A minibinder for a DUF6291 domain-containing protein from Bacteroidales

Target, a DUF6291 domain-containing protein (possibly one domain of it): MKRTFKFDGEWKAAIGMLPQKMQQQLIGAIIRYQQTGEESKLPPVAAALFMVIKCTVDRRAAVAARQRERRNRNAAAKPVPETSEEKTRRIGSLLKQNRRYLRLIARKFNVAHADIKSSIDKVIAWLISTGTEIEDTEAFMTYLYPQILTLRKR
Starting binder, 90 residues: DDRDRDDRDRDDRDRDDDELDRQVIEILDRWERVIEDFIAILEAAVKILERSGDLEAAVEIIEAALPYYEKNLKKIRRKGKGVFDRLLSQ

Predicted starting complex, target first:
């Protein structure tokens, strides 16, 4: 049985540009579709993104099913590696602790350090709630910058 | 003369720091531009949907722009990898 939501990083960054409520609606719609095959009613921009994401979700479900057959049940016998959640939290913490990084973001986008740290926390929560795996810090930053840009547009 | 010595040491550190900061800012500028361009495309797709009710046309615009968005983001990530590695190692 497979219930994994995996999105391309660029797609998740684009979703991150939406207002928080619309993001929640879209995530819910994707989860419902993956679980039941039913489509949800969405605001127009979210509906457009959902249609494109639907094709990606369908393709990845087929690939994941094939890969799941290969992996088998041996994961329990191995030492426990860092989980995706642990990795996401570690990367977010690394960025929040780097004062030079915070200074450059704050200077470039004219935002306070506290707001940058809050945005990092929101990205952590988003990535965990969607089950999104990130490879490295740059992938995390792909999700962070749209959040920062939202703060700057007032 | 301690001023002369201080200036030489400070110049070397300031130049390295200034260059790294400049490289980081350039990467951030590229991120900003790519993201704002894609937001503009999403807004254009919404406008088409509002005017025509044609969801498939709006989706086609987003799908046509997606390879451009993905290509530019990957390019920026590759260019920025060494820069952010140096920044975060401090």
């Amino acid at each position: 049985m497979k219930r994994t939501f995996k999105f391309d990083g660029e797609w998740k960054a684009a979703i991150g540009m939406l207002p928080q409520k619309m993001q929640q609606q879209l995530i819910g719609a994707i989860i419902r579709y993956q679980q039941t095959g039913e489509e949800s009613k969405l605001p127009p921009v979210a509906a457009a993104l959902f249609m494109v994401i639907k094709c990606t979700v369908d393709r990845r479900a087929a690939v994941a099913a094939r890969q799941r057959e290969r992996r088998n049940r041996n994961a329990a016998a191995k030492p426990v590696p860092e989980t995706s959640e642990e990795k996401t939290r570690r990367i977010g913490s690394l960025l929040k602790q780097n004062r030079r990084y915070l200074r450059l973001i704050a200077r470039k986008f004219n935002v306070a350090h506290a707001d940058i740290k809050s945005s990092i926390d929101k990205v952590i929560a988003w990535l965990i709630s969607t089950g999104t795996e990130i490879e490295d810090t740059e992938a995390f930053m792909t999700y962070l910058y749209p959040q920062i840009l939202t703060l700057r547009k007032r | 003369d301690d001023r002369d010595r201080d200036d030489r040491d400070r110049d070397d550190r300031d130049r390295d720091d200034d260059e790294l900061d400049r490289q980081v800012i350039e990467i951030l500028d590229r991120w900003e531009r790519v993201i704002e361009d894609f937001i503009a495309i999403l807004e254009a797709a919404v406008k088409i949907l509002e005017r025509s009710g044609d969801l498939e046309a709006a989706v086609e615009i987003i799908e046509a722009a997606l390879p451009y968005y993905e290509k530019n983001l990957k390019k920026i990530r590759r260019k920025g990898k060494g820069v952010f590695d140096r920044l975060l190692s401090q």

The site came first. Most of the binder's contacts fell on helices of the target, in a stretch from Leu94 to Phe109 and another from Glu138 to Arg152. The surface was mixed. Arg100, Arg103, Lys108 and Arg152 supplied positive charge, Glu138 supplied negative charge, and Leu104, Phe109, Met141, Tyr145 and Leu149 offered greasy or aromatic patches.

The binder met this surface mainly with its helix 2. There, Asp17, Asp21, Asp29 and Glu32 paired with the target's basic residues, while Leu20, Val24, Leu28, Trp31 and Ile35 covered its less polar ones. Helix 4 added Phe84, Leu87 and Leu88. Helix 3 reached toward an outlying part of the target, around Glu10, Met17 and Val52.

Structures and effects alike were computed, the effects from scores of the modelled interfaces; nothing here was measured by experiment. Each trial started from the template, meaning the best design so far, and was judged against it. It is worth guessing each outcome before reading on.

1. The first trial was a single swap, Leu28Ala, in the middle of binder helix 2. Leu28 had lain against the target's Ile105, Lys108, Phe109 and Tyr145. The swap was predicted to improve binding, and it became the template. Ala28 kept only Phe109 and Tyr145, but its neighbors gained: binder Val24 now met Tyr101, and Ile25 met Leu104 and Lys108. Binder Asp21 lost its salt bridge with Arg103. A smaller side chain may have let the surrounding helix settle better against the target.

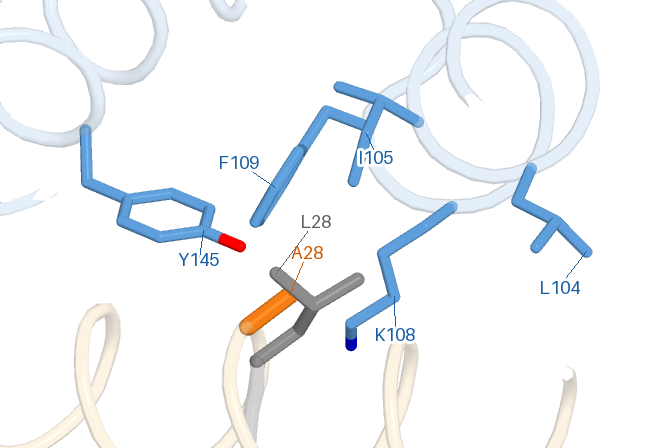
Close-up of Leu28Ala, with the old side chain in gray, the new one in orange and the target's Leu104, Ile105, Lys108, Phe109 and Tyr145 in blue. In every panel, a dashed line is a polar contact in that particular model; only those that persist from model to model count as bonds in the text.

2. Next came Ile62Leu, on binder helix 3. Ile62 had only grazed the target's Ala48, Leu49 and Val52. Predicted affinity stayed about the same, so the template was kept. Leu62 made equally light contact, now with Val45, Ala48 and Leu49. The two side chains are alike in size and greasiness, which probably explains the small effect.

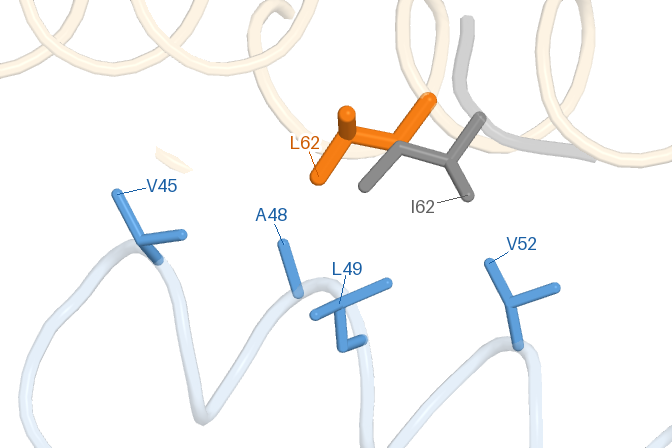
Close-up of Ile62Leu beside the target's Val45, Ala48, Leu49 and Val52.

3. Three swaps were made together: Ile25Leu and Ile39Arg on binder helix 2, and Phe84Tyr on helix 4. Ile25 had touched the target's Leu104 and Lys108, Ile39 had touched Met17, and Phe84 had sat against Tyr101, Thr137, Glu138 and Met141. Together they were expected to enhance affinity, and all three were carried forward. Leu25 kept its two partners, and Arg39 brushed Pro146, Leu149 and Thr150. Tyr84 gave up Tyr101 but gained a hydrogen bond to the target's Tyr145. That polar contact may have helped, though the trial could not divide the credit.

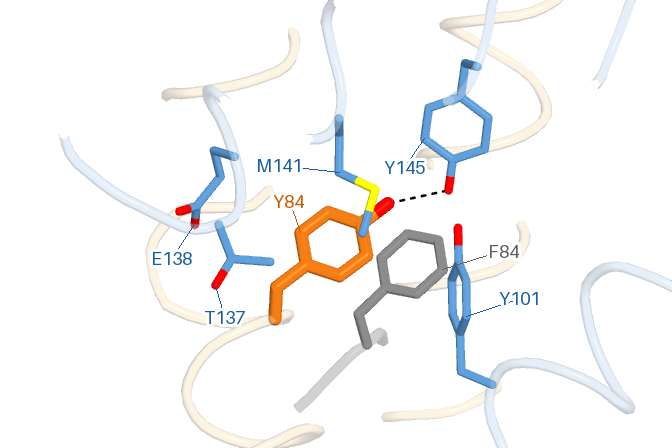
Close-up of Phe84Tyr, one of the three swaps, with the target's Tyr101, Thr137, Glu138, Met141 and Tyr145.

4. The fourth trial was Leu55Ile, near the start of binder helix 3, where Leu55 had rested on the target's Ala48. Binding was predicted to be essentially unchanged, and the template stood. The modelled pose shifted, however. Ile55 had no lasting contact with the target, and binder residues Leu49, Val59 and Glu63 lost theirs with Val45, Ala48 and Val52. Since so little changed in the prediction, these outlying contacts probably contributed little.

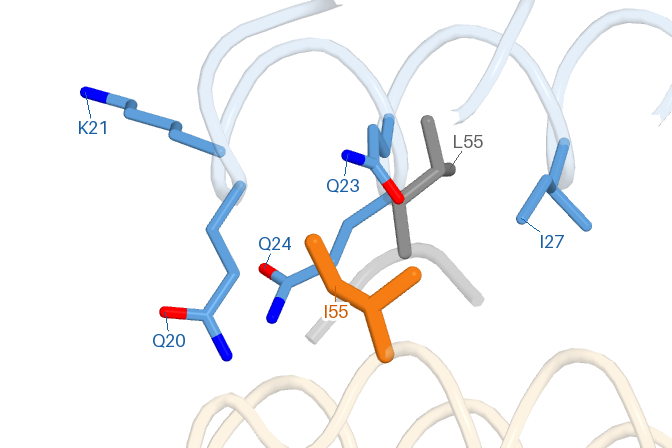
Close-up of Leu55Ile, the old binder laid onto the new pose, with the target's Gln20, Lys21, Gln23, Gln24 and Ile27.

5. Two swaps on binder helix 3 followed: Val59Ile, and Gly80Ser at the far end of the helix. Val59 had sat against the target's Ala48, and Gly80 had just touched Glu138. Predicted affinity increased, and the pair joined the template. The contacts do not show why. Ile59 made no steady contact, and Ser80 touched Glu138 as lightly as glycine had. Which of the two mattered was left open.

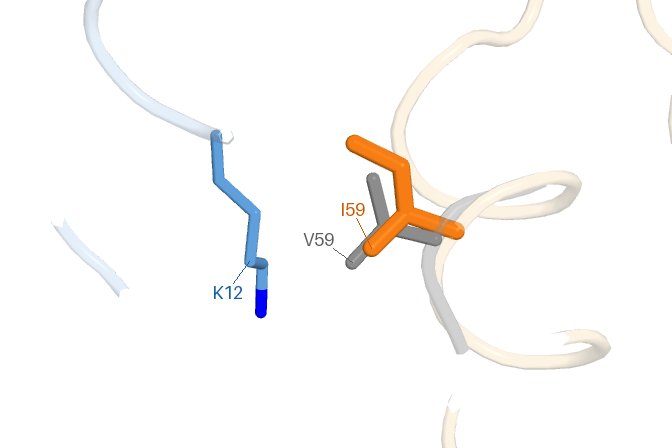
Close-up of Val59Ile, one of the two swaps, the old binder laid onto the new pose, with the target's Lys12.

6. Glu63Gln removed a negative charge from binder helix 3. In the current template, Glu63 had no lasting contact with the target. The swap was expected to leave affinity about where it was, and it was not kept. Gln63 found no steady partner either. With nothing nearby to pair with, the charge was probably of little consequence.

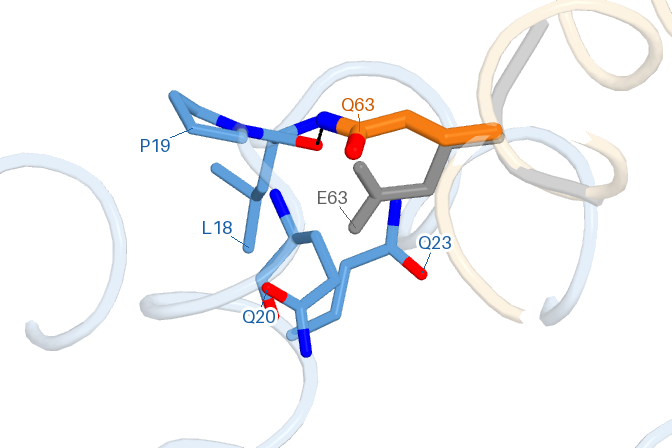
Close-up of Glu63Gln, the old binder laid onto the new pose, with the target's Leu18, Pro19, Gln20 and Gln23.

7. The next trial returned to helix 4 with Tyr84Lys alone. Tyr84 had rested on the target's Thr137, Glu138 and Met141 and hydrogen-bonded to Tyr145. Lysine at this position was predicted to diminish binding severely, and the template was left as it was. Lys84 kept only Glu138. Elsewhere, binder Val24 lost Tyr101, and Leu88 lost Leu95 and Asn98. The likely reason is that lysine, though opposite in charge to Glu138, could not replace the aromatic ring's contacts or the lost hydrogen bond.

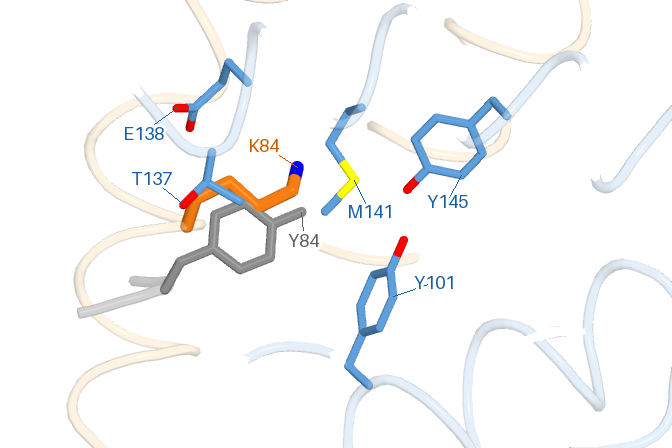
Close-up of Tyr84Lys with the target's Tyr101, Thr137, Glu138, Met141 and Tyr145.

8. Leu25Ile undid one of the three swaps from trial 3. Leu25 had touched the target's Leu104 and Lys108. No real change in affinity was predicted, and leucine stayed in the template. Ile25 met the same two residues, while binder Ala28 lost its contact with Lys108. Both side chains are greasy and equal in size, so either probably serves here. Leu25 is therefore unlikely to account for much of the gain in trial 3.

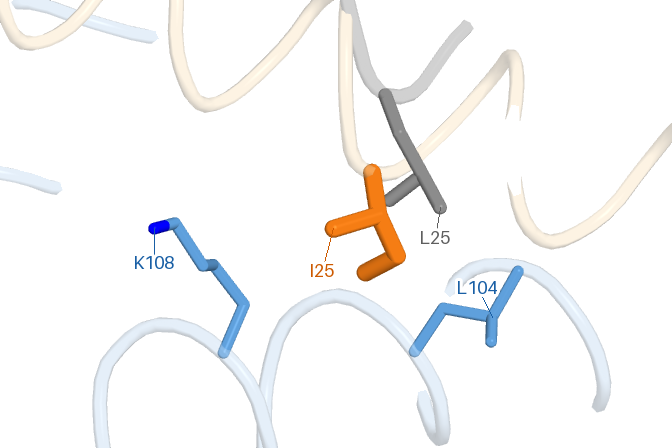
Close-up of Leu25Ile with the target's Leu104 and Lys108.

9. Ser80Lys put a long, positively charged side chain at the end of binder helix 3, where Ser80 had just touched the target's Glu138. The swap was predicted to impair binding and was dropped. Lys80 still only skimmed Glu138, with no salt bridge despite the opposite charges. Two contacts even appeared elsewhere, from binder Leu55 to Met51 and from Tyr69 to Ala13. The contacts do not account for the loss.

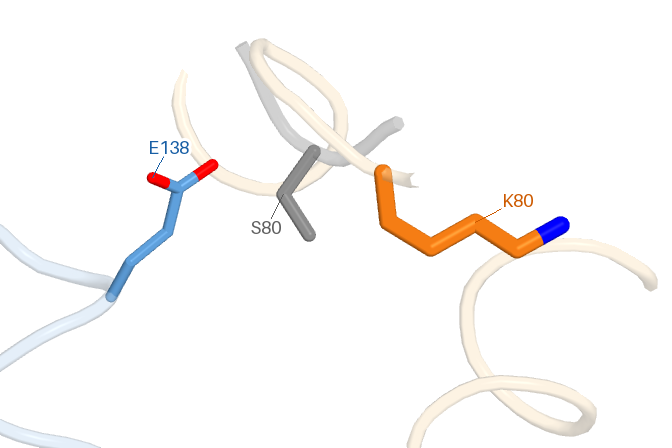
Close-up of Ser80Lys with the target's Glu138.

10. Glu70Trp exchanged an acid for a large aromatic residue on binder helix 3. Glu70 had formed a salt bridge with the target's Lys6. Predicted affinity barely moved, and the template was retained. Trp70 lay against Glu10 instead. One possible reading is that the new surface contact roughly made up for the lost charge pair.

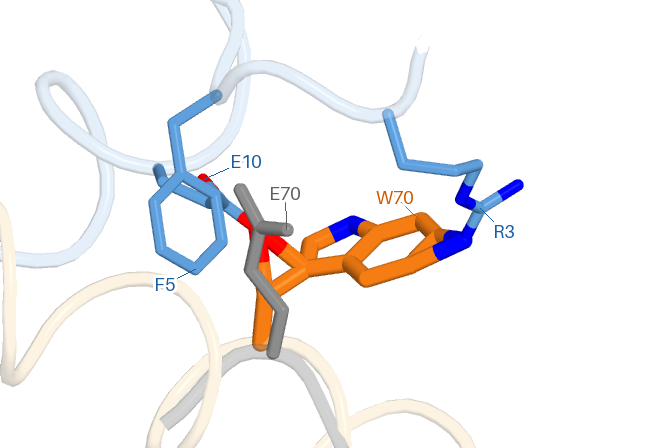
Close-up of Glu70Trp, the old binder laid onto the new pose, with the target's Arg3, Phe5 and Glu10.

11. Two neighbors near the end of binder helix 2 were changed together: Leu49Trp and Glu50Lys. Neither old residue had a steady contact with the target. The pair was expected to have no appreciable effect on affinity, and neither swap was adopted. Trp49 did reach the target's Pro44 and Ala48, while Lys50 touched nothing lasting. Binder Asp85 also came near Glu138, a like charge. The added contact at Trp49 evidently brought no predicted gain in this combination.

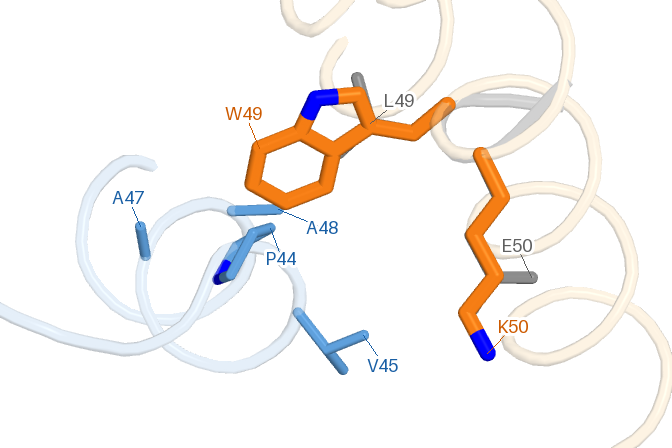
Close-up of Leu49Trp and Glu50Lys, the old binder laid onto the new pose, with the target's Pro44, Val45, Ala47 and Ala48.

12. Trp31Tyr was a single swap in the middle of binder helix 2. Trp31 had lain against the target's Met141, Thr142 and Tyr145. The change was predicted to boost binding, and Tyr31 entered the template. It met the same three residues, so the list of contacts alone does not explain the gain. Tyrosine is smaller and carries a polar hydroxyl, which may suit this mixed patch better.

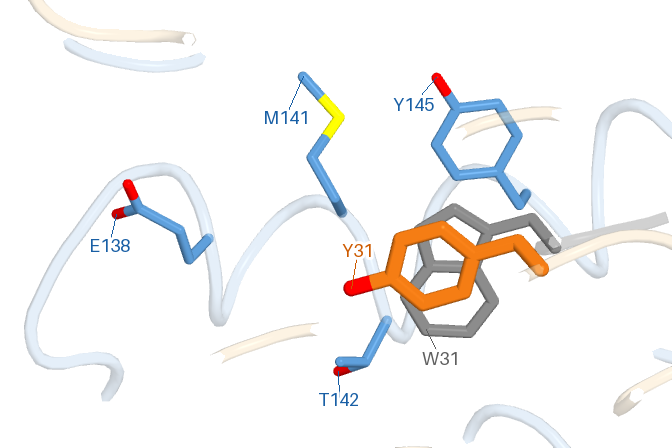
Close-up of Trp31Tyr, the old binder laid onto the new pose, with the target's Glu138, Met141, Thr142 and Tyr145.

13. Three swaps came together: Asp17Arg and Tyr31Trp on binder helix 2, and Glu70Arg on helix 3. Asp17 had formed a salt bridge with the target's Arg100, and its backbone had hydrogen-bonded to the same residue. Tyr31 had met Met141, Thr142 and Tyr145, while Glu70 had no steady contact. The set was expected to reduce affinity, and the template did not change. Arg17 kept the backbone hydrogen bond but set like charges side by side, a plausible source of harm. Trp31 met the same residues as tyrosine, Arg70 touched nothing lasting, and binder Arg77 lost Glu138. The blame cannot be divided from this trial alone.

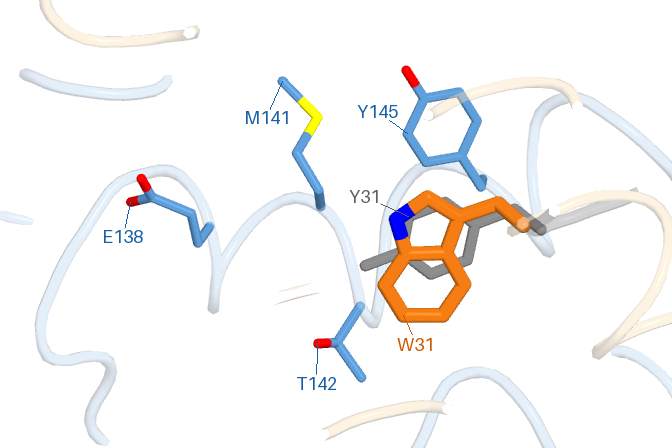
Close-up of Tyr31Trp, one of the three swaps, with the target's Glu138, Met141, Thr142 and Tyr145.

14. Tyr31Trp was tried again, this time with Ser52Thr at the end of binder helix 2. Tyr31 had its usual three partners, and Ser52 had no steady one. Predicted affinity decreased, and both swaps were set aside. Trp31 again touched Met141, Thr142 and Tyr145, and Thr52 touched nothing lasting. Tryptophan's greater bulk may suit the patch less well, although the swaps were not separated.

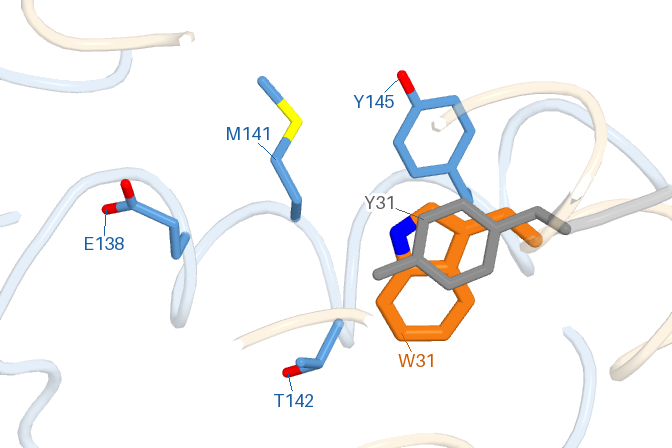
Close-up of Tyr31Trp, one of the two swaps, with the target's Glu138, Met141, Thr142 and Tyr145.

15. The last trial joined Tyr31Trp with Phe38His on binder helix 2 and Ala58Leu on helix 3. Tyr31 had held the same three target residues, while Phe38 and Ala58 had no steady contact. The combination was predicted to weaken binding, so the template stood. Trp31 kept all three partners, and His38 and Leu58 gained none. The contacts do not reveal how the loss was shared.

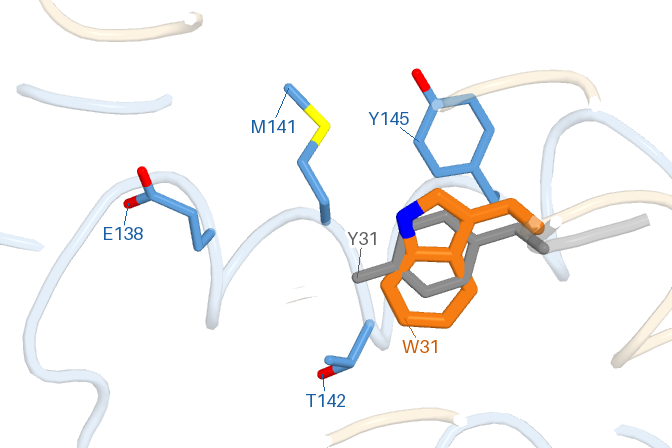
Close-up of Tyr31Trp, one of the three swaps, with the target's Glu138, Met141, Thr142 and Tyr145.

The best design overall was therefore the template set in trial 12. It carried Leu25, Ala28, Tyr31, Arg39, Ile59, Ser80 and Tyr84, and was predicted to bind far better than the starting binder.

Final binder: DDRDRDDRDRDDRDRDDDELDRQVLEIADRYERVIEDFRAILEAAVKILERSGDLEAAIEIIEAALPYYEKNLKKIRRKSKGVYDRLLSQ

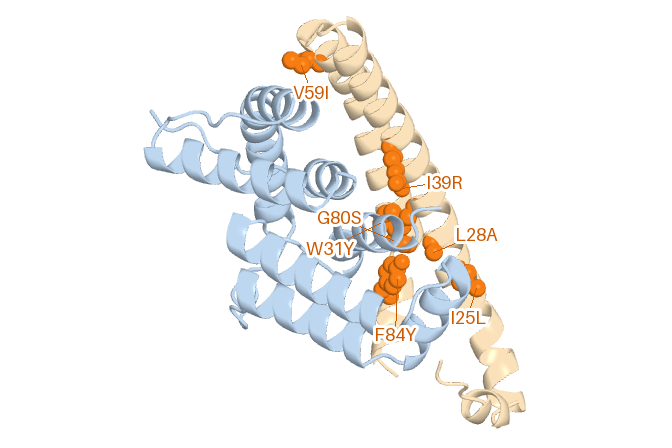
The whole final complex, with the target in pale blue, the binder in pale orange and the side chains that differ from the start as orange spheres.

What did this target want from a binder? The predictions favored a helix 2 with acids facing the target's basic residues: Asp17 and Asp21 toward Arg100, Asp29 toward Lys108, and Glu32 and Glu36 toward Arg152. Only Asp17 was tested, and only alongside other swaps, but like charges near Arg100 are sensibly avoided.

Between those acids, Leu20, Val24, Leu25 and Ile35 covered the less polar surface. At position 25, leucine and isoleucine were predicted to serve equally well. Position 28 favored small alanine over leucine. Position 31 favored tyrosine over tryptophan: the single swap showed it, and every combination that restored tryptophan was predicted to be worse.

On helix 4, position 84 called for an aromatic side chain, and lysine there was the clearest thing to avoid. Tyrosine's advantage over phenylalanine remained unproven, because that swap came with two others. Leu87 and Leu88 completed this contact, with Leu87 also hydrogen-bonding to Asn98 through its backbone.

At position 80, lysine was unfavorable despite the nearby Glu138, and the benefit of serine over glycine was never isolated. The outlying positions 49, 55, 62, 63 and 70 gave little predicted return in the trials that changed them without touching the core. By these predictions, effort is better spent on the fit at 28, 31 and 84 than on extra contacts at the edge.